User: The target is a host attachment protein from Bacteriovoracales: MHRSWVVVASKSNARIYERKKRNTLKLIKSLENPRIKLKEGEVNSDRHGSMANSSAHGYQSFTPKKTNKQHREELFAKEINQFLNQNHDKHNFDELVIVAENSFLGVIRNNLNSKLNKQVSNYLNKDLGNLPDSEIEKIMAA

The starting design is an 81-residue minibinder: DFPEDAPFRRFYPYVMREARLIEEAGPGASNDVEGTNREFLLSSYAMAFEKFVQAKKDGASRDVLRFYRRKLRRLRRALLA

Backbone model:
């Protein structure tokens, strides 16, 4: 029996489905990224005070590190990957379809190990995270 | 190179060309459910065919090759409908 799972992910949420007969989808897991909504003021206020201290920030002014937003996105992608790995180890799927907008799709792909990557039959560069389950089902029909 | 696989091999360049044209046209050309389903089908075919070719190079079993042939047949039928 061949089990295919479909991951529809965005920076703020992920829905993971199992494909059933007649192109229907059964929701297996829904994940949310609560950290995507952190206030910008809370994360960006420390930069202004440091410009006066040139020696402490000389290197940092050339190549800014990952933004807090990028870090939160990477943590979410790791959470998705952890769930997929746990279920792969339990033999719960044989095939994986991953759908996400281009920038987040790249983050997800960077976090997939080689075993999971071999199971992927499609990477679809689309942001479908806000669509109802019924529309996802129609889009994933084969 | 098996004769039975010729329809899949001949269809692959067409799939790649259409996928590129849709991508170059941008979101307005493929925003609706039907257009997005077509993009999904095109991408699925391309990846399935590439994995099928690799599986043959790797000496995969008859059952593995039959799986890809059924998948490619189903996808091609959907894309031609």
């Amino acid at each position: 029996m061949h089990r295919s799972w479909v991951v529809v992910a965005s920076k703020s949420n992920a829905r993971i489905y199992e494909r059933k007969k007649r192109n229907t989808l059964k929701l297996i897991k829904s994940l949310e990224n609560p950290r995507i909504k952190l206030k910008e003021g809370e994360v960006n206020s420390d930069r202004h005070g440091s410009m006066a201290n040139s020696s402490a920030h000389g290197y940092q002014s050339f190549t800014p590190k990952k933004t807090n937003k990028q870090h939160r996105e990477e943590l979410f992608a790791k959470e998705i990957n952890q769930f997929l790995n746990q279920n792969h180890d339990k033999h719960n799927f044989d095939e994986l379809v991953i759908v996400a907008e281009n920038s987040f799709l790249g983050v997800i792909r960077n976090n997939l190990n080689s075993k999971l990557n071999k199971q992927v039959s499609n990477y679809l560069n689309k942001d479908l995270g806000n669509l109802p389950d019924s529309e996802i089902e129609k889009i994933m029909a084969a | 190179d098996f004769p039975e696989d010729a329809p899949f091999r001949r269809f692959y360049p067409y799939v790649m060309r259409e996928a590129r044209l849709i991508e170059e046209a941008g979101p307005g050309a493929s925003n609706d459910v039907e257009g997005t389903n077509r993009e999904f089908l095109l991408s699925s075919y391309a990846m399935a065919f590439e994995k099928f070719v690799q599986a043959k190079k790797d000496g995969a079993s008859r059952d593995v090759l039959r799986f890809y042939r059924r998948k490619l047949r189903r996808l091609r039928r959907a894309l031609l409908a």

How does it sit on the target?

Reply: All structures and binding outcomes here are computed, not measured. The binder's second helix supplies most of the interface, running from target Lys126, Lys138 and Ile139, past the strand bearing Asn122 and Leu124, to Lys118. The preceding loop also reaches target Lys126, while the third helix meets target His2 and Glu95.

User: Binder Glu39, in the second helix, forms a salt bridge with target Lys126. What does E39A do?

Reply: This candidate scores far below the starting design, which remains the parent sequence. It has no reliable placement on the target. Alanine cannot pair with lysine, so the lost charge probably matters.

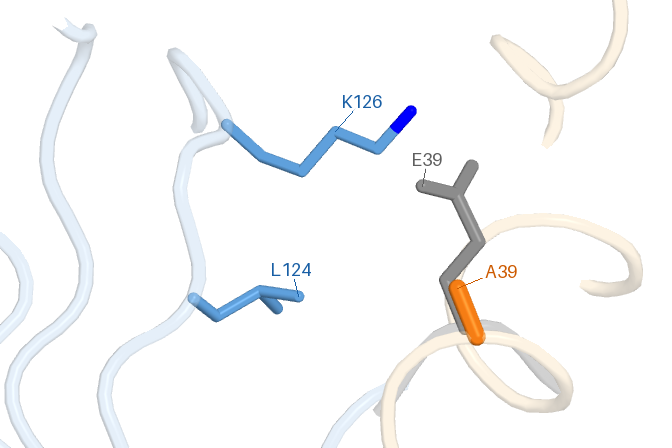
E39A, with the old side chain gray, the new one orange, and target Leu124 and Lys126 blue. These views use one predicted model apiece and draw its polar contacts as dashes; the text follows the consensus of the predictions, so the two can differ.

User: Binder Phe40 rests against target Asn122, Leu124 and Met140, and its backbone hydrogen-bonds to Asn122. What about F40M?

Reply: It is expected to be a much weaker binder, and its position is uncertain. Flexible methionine may fill this site less well than a flat ring.

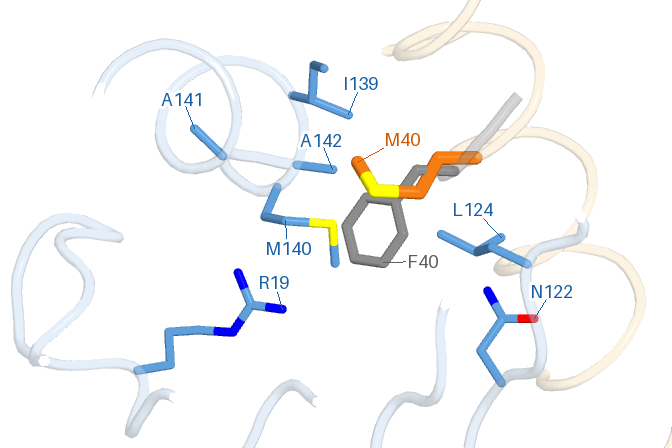
F40M among target residues including Asn122, Leu124 and Met140.

User: A helical turn along, binder Ser44 hydrogen-bonds to target Asn122. How does S44T fare?

Reply: It scores below the parent sequence. Threonine keeps that bond, but binder Phe40 loses its backbone bond and packing with Asn122. The added methyl group may nudge the helix away.

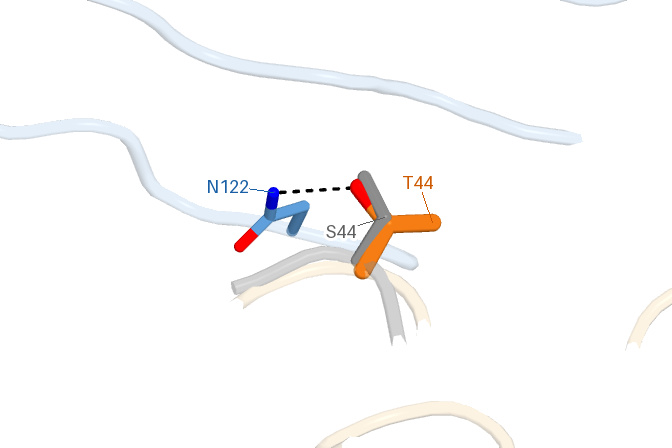
S44T beside target Asn122.

User: Binder Lys51 hydrogen-bonds to the target backbone at Lys118 and Val120. And K51F?

Reply: The candidate scores far lower, with no dependable binding arrangement. Phenylalanine's side chain cannot donate hydrogen bonds, which likely frees this end of the second helix.

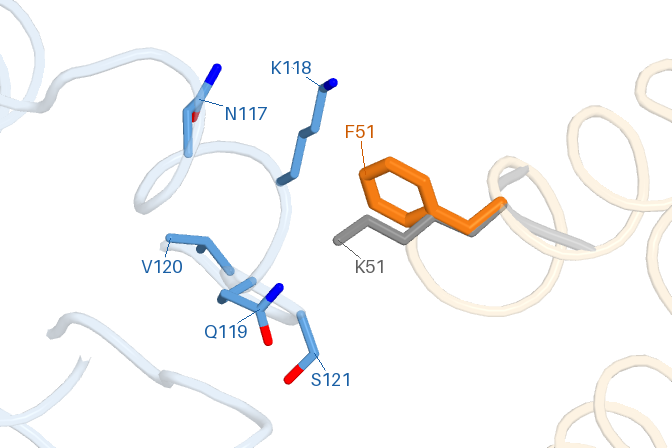
K51F laid onto the parent's pose, near target Lys118, Gln119 and Val120.

User: What if S44H puts histidine in place of the serine bonded to target Asn122?

Reply: A much weaker binder is expected. No clear pose emerges, perhaps because the ring is too bulky so close to the target strand.

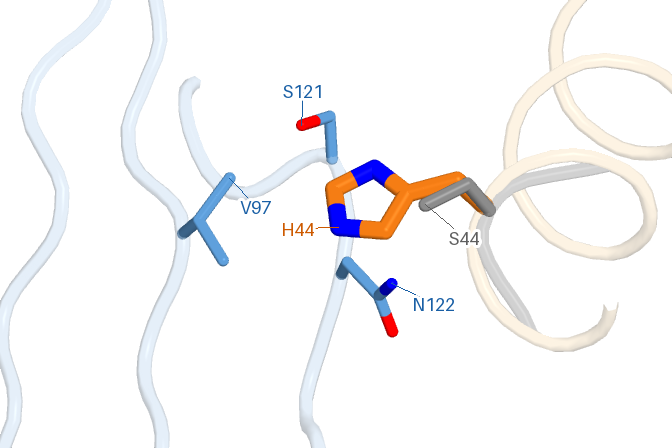
S44H overlaid on the parent's pose, with target Val97, Ser121 and Asn122.

User: Binder Ser30, in a loop, hydrogen-bonds to target Lys126. What happens with S30P?

Reply: It scores far below the parent sequence and cannot be placed with confidence. Proline removes the hydroxyl and restricts the backbone, and either could disturb the loop's approach.

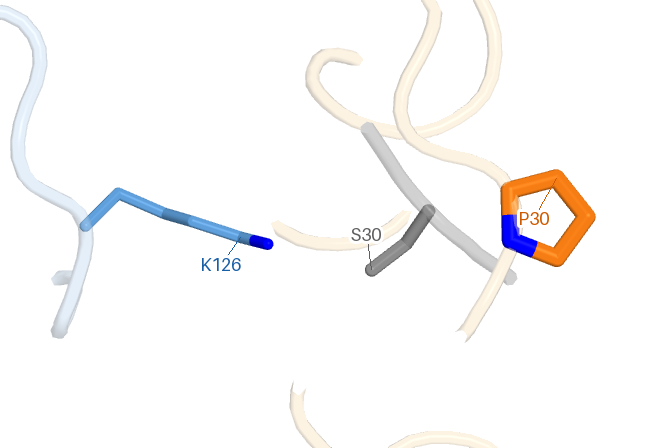
S30P laid onto the parent's pose, beside target Lys126.

User: In the third helix, binder Phe67 leans on target His2. Does F67Y change anything?

Reply: It scores about level, so the parent sequence stands. Tyrosine keeps the contact and adds a hydrogen bond to target Glu95, which may only repay the cost of displacing water.

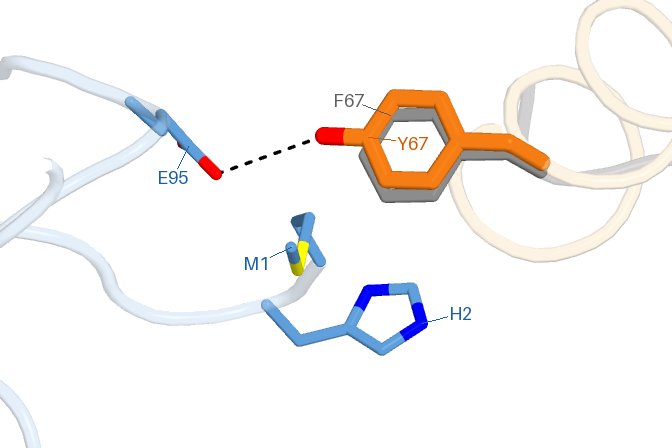
F67Y with target Met1, His2 and Glu95.

User: Binder Leu75, on the same helix, only grazes target Ala142. What about L75M?

Reply: This candidate is expected to be a weaker binder. Methionine makes no lasting target contact, and binder Phe40 loses its bond and packing with target Asn122. The effect may be indirect, through the packing of the binder's helices.

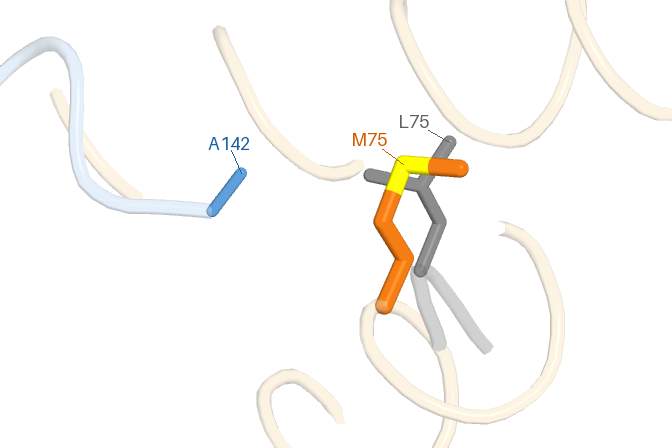
L75M near target Ala142.

User: Binder Gly35, in the second helix, has no stable target contact. How does G35E do?

Reply: It scores about the same and is not kept. Glutamate does not engage the target either, which probably explains the tolerance.

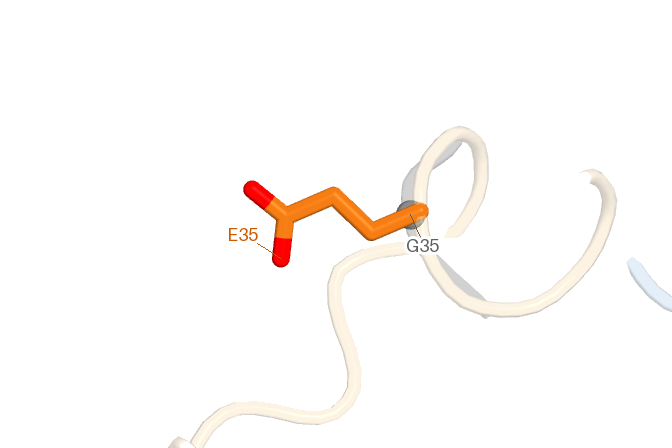
G35E, with no target residue close enough to draw.

User: Binder Ser43 hydrogen-bonds to target Asn122. What does S43V give?

Reply: It scores far below the parent sequence, without a trustworthy pose. Branched valine may crowd the place where the second helix meets the target strand.

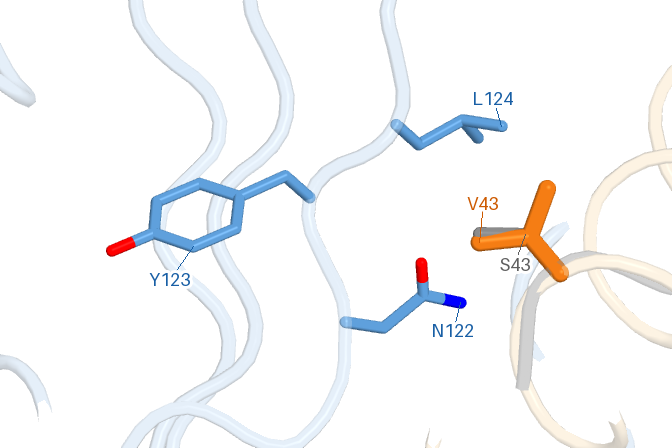
S43V overlaid on the parent's pose, with target Asn122, Tyr123 and Leu124.

User: Binder Thr36, in the second helix, sits against target Lys126 and Ile139. And T36I?

Reply: This candidate scores above the parent sequence and replaces it. Isoleucine keeps both contacts, and its hydrocarbon side chain plausibly suits Ile139 and the nonpolar stem of Lys126 better. Elsewhere, binder Arg74 gains hydrogen bonds to target Asn23 and the Ala142 backbone, and rests against Ala142.

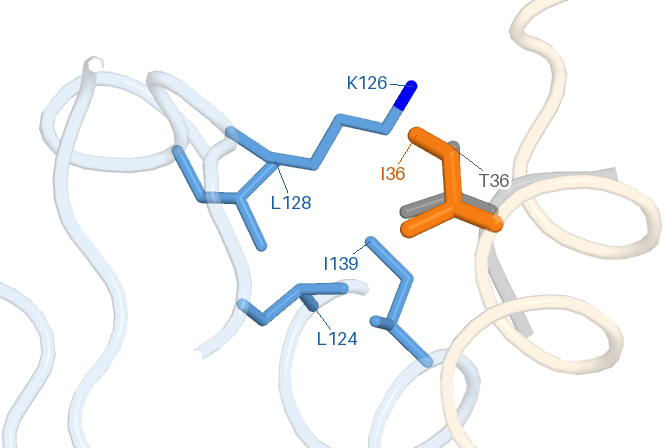
T36I among target Leu124, Lys126, Leu128 and Ile139.

User: Binder Phe40 now touches target Val97, Asn122 and Met140, keeping its backbone bond. What about F40L?

Reply: It is expected to be a much weaker binder than the new parent sequence. Leucine still meets Asn122 and Met140 but loses Val97 and the backbone bond, and binder Arg74 loses both hydrogen bonds. Like methionine, leucine seems a poor substitute for the ring.

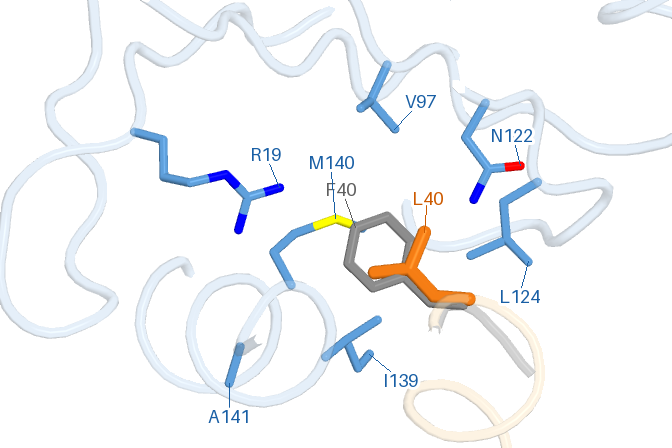
F40L among target residues including Val97, Asn122 and Met140.

User: Binder Ile36 lies against target Lys126 and Ile139. How does I36Q compare?

Reply: It scores far lower, and its placement is unresolved. A polar amide probably suits this patch poorly, consistent with isoleucine outscoring threonine.

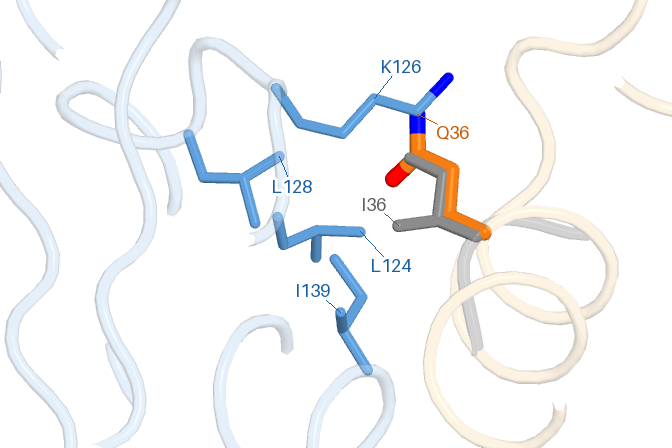
I36Q laid onto the parent's pose, near target Lys126 and Ile139.

User: Back at binder Ser44 and its bond to target Asn122, what does S44L do?

Reply: The prediction is a much weaker binder, with no settled pose. Together with threonine and histidine, leucine suggests there is little room here for anything larger than serine.

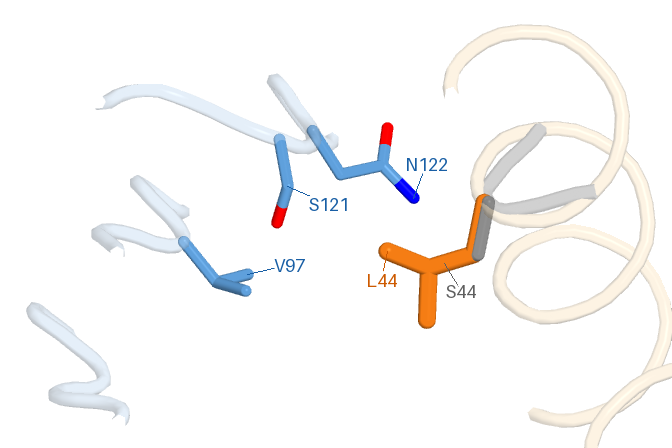
S44L overlaid on the parent's pose, with target Val97, Ser121 and Asn122.

User: Binder Lys71, in the third helix, forms a salt bridge with target Glu95. And K71N?

Reply: It scores below the parent sequence. Asparagine holds no steady contact, probably because it is short and uncharged. Binder Phe40 also loses its packing against target Asn122, and binder Arg74 its hydrogen bonds.

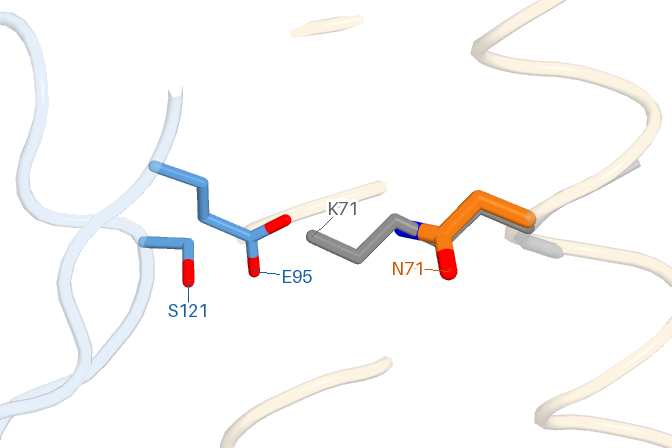
K71N with target Glu95 and Ser121.

User: What if K71R replaces that same partner of target Glu95?

Reply: The candidate scores roughly even, so lysine stays. Arginine preserves the salt bridge, suggesting that either long, positive side chain serves.

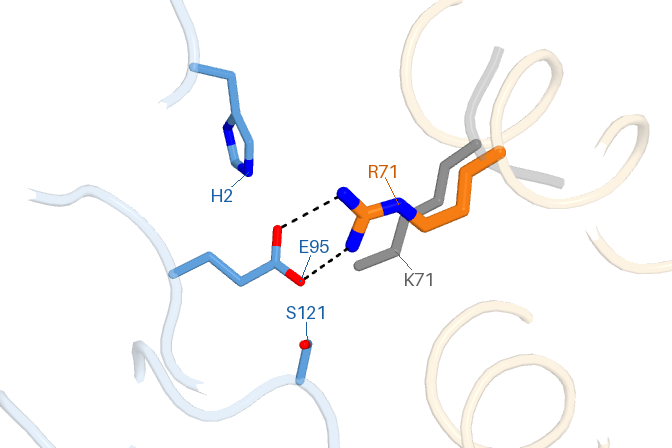
K71R with target His2, Glu95 and Ser121.

User: How about F40W, at the ring touching target Val97, Asn122 and Met140?

Reply: It is expected to be a weaker binder. Tryptophan touches all three plus target Leu124, and hydrogen-bonds to the Met140 backbone. However, binder Ser44 loses its bond to Asn122, while binder Met47 and Arg74 lose packing against target Ser121 and Ala142, respectively. The larger ring may fit at the expense of the wider interface.

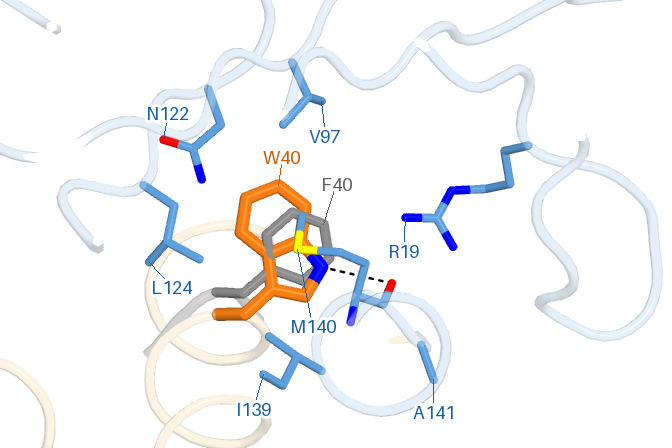
F40W among target residues including Val97, Asn122, Leu124 and Met140.

User: Binder Asp32, in the loop before the second helix, makes no persistent target contact. What does D32T do?

Reply: It scores above the parent sequence and is carried forward with T36I. Threonine has no persistent contact either, so the contacts do not explain the gain.

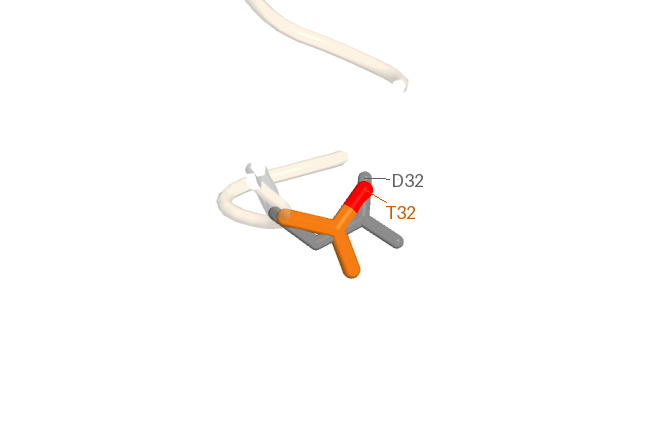
D32T, with no target residue near enough to show.

User: And S43G, at the binder serine that hydrogen-bonds to target Asn122?

Reply: This candidate is expected to be a stronger binder and becomes the parent sequence. Glycine only brushes target Ser121 and Asn122. The binder gains hydrogen bonds from its Ser30 backbone to target Lys126 and from its Lys51 to the target Lys118 backbone, while its Val33 and Arg74 lose touch with target Ile139 and Asn23, respectively. Given the valine result, small size probably matters more than the hydroxyl, letting the helix settle against the strand.

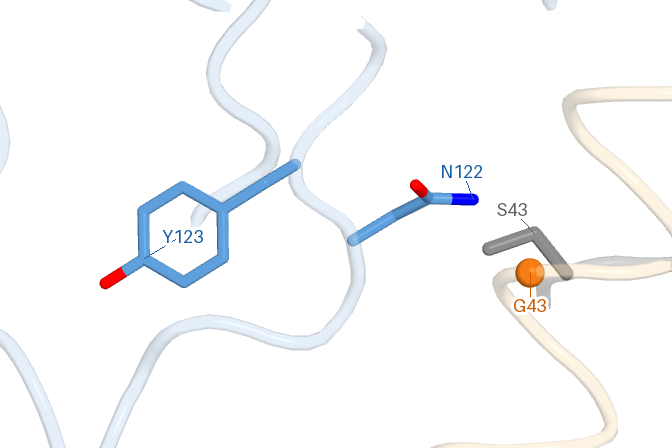
S43G beside target Asn122 and Tyr123.

User: Which design comes out best overall?

Reply: The one with the mutations D32T, T36I and S43G, which scores far above the start and has a confidently predicted interface: DFPEDAPFRRFYPYVMREARLIEEAGPGASNTVEGINREFLLGSYAMAFEKFVQAKKDGASRDVLRFYRRKLRRLRRALLA

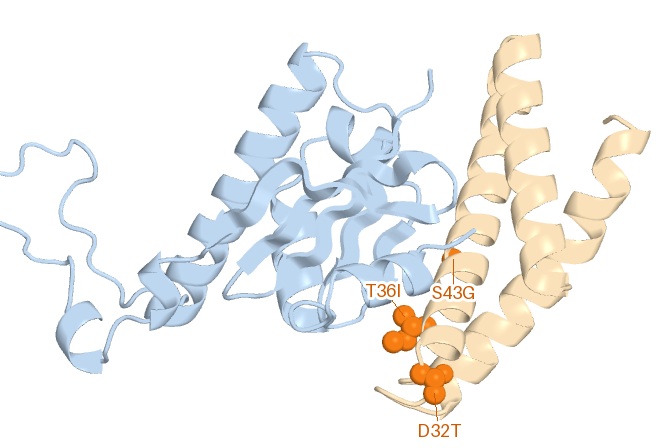
The final complex, with the target pale blue, the binder pale orange and the side chains changed from the start as orange spheres.

User: What does this target want from a binder?

Reply: The predictions favor a helix lying close along the target's Asn122 strand. On the binder, they favor phenylalanine at 40, against target Val97 and Met140, and hydrophobic isoleucine at 36, against target Lys126 and Ile139. Binder positions facing Asn122 do best small, with glycine at 43 and serine at 44.

Around this center, they favor binder Glu39 for target Lys126, binder Lys51 for the target backbone, and lysine or arginine at binder position 71 for target Glu95. Binder Thr32 and Leu75 are also preferred, for less clear reasons. They disfavor added bulk at binder positions 43 and 44, glutamine at 36, proline at 30, methionine, leucine or tryptophan at 40, and removing the charge at 39, 51 or 71.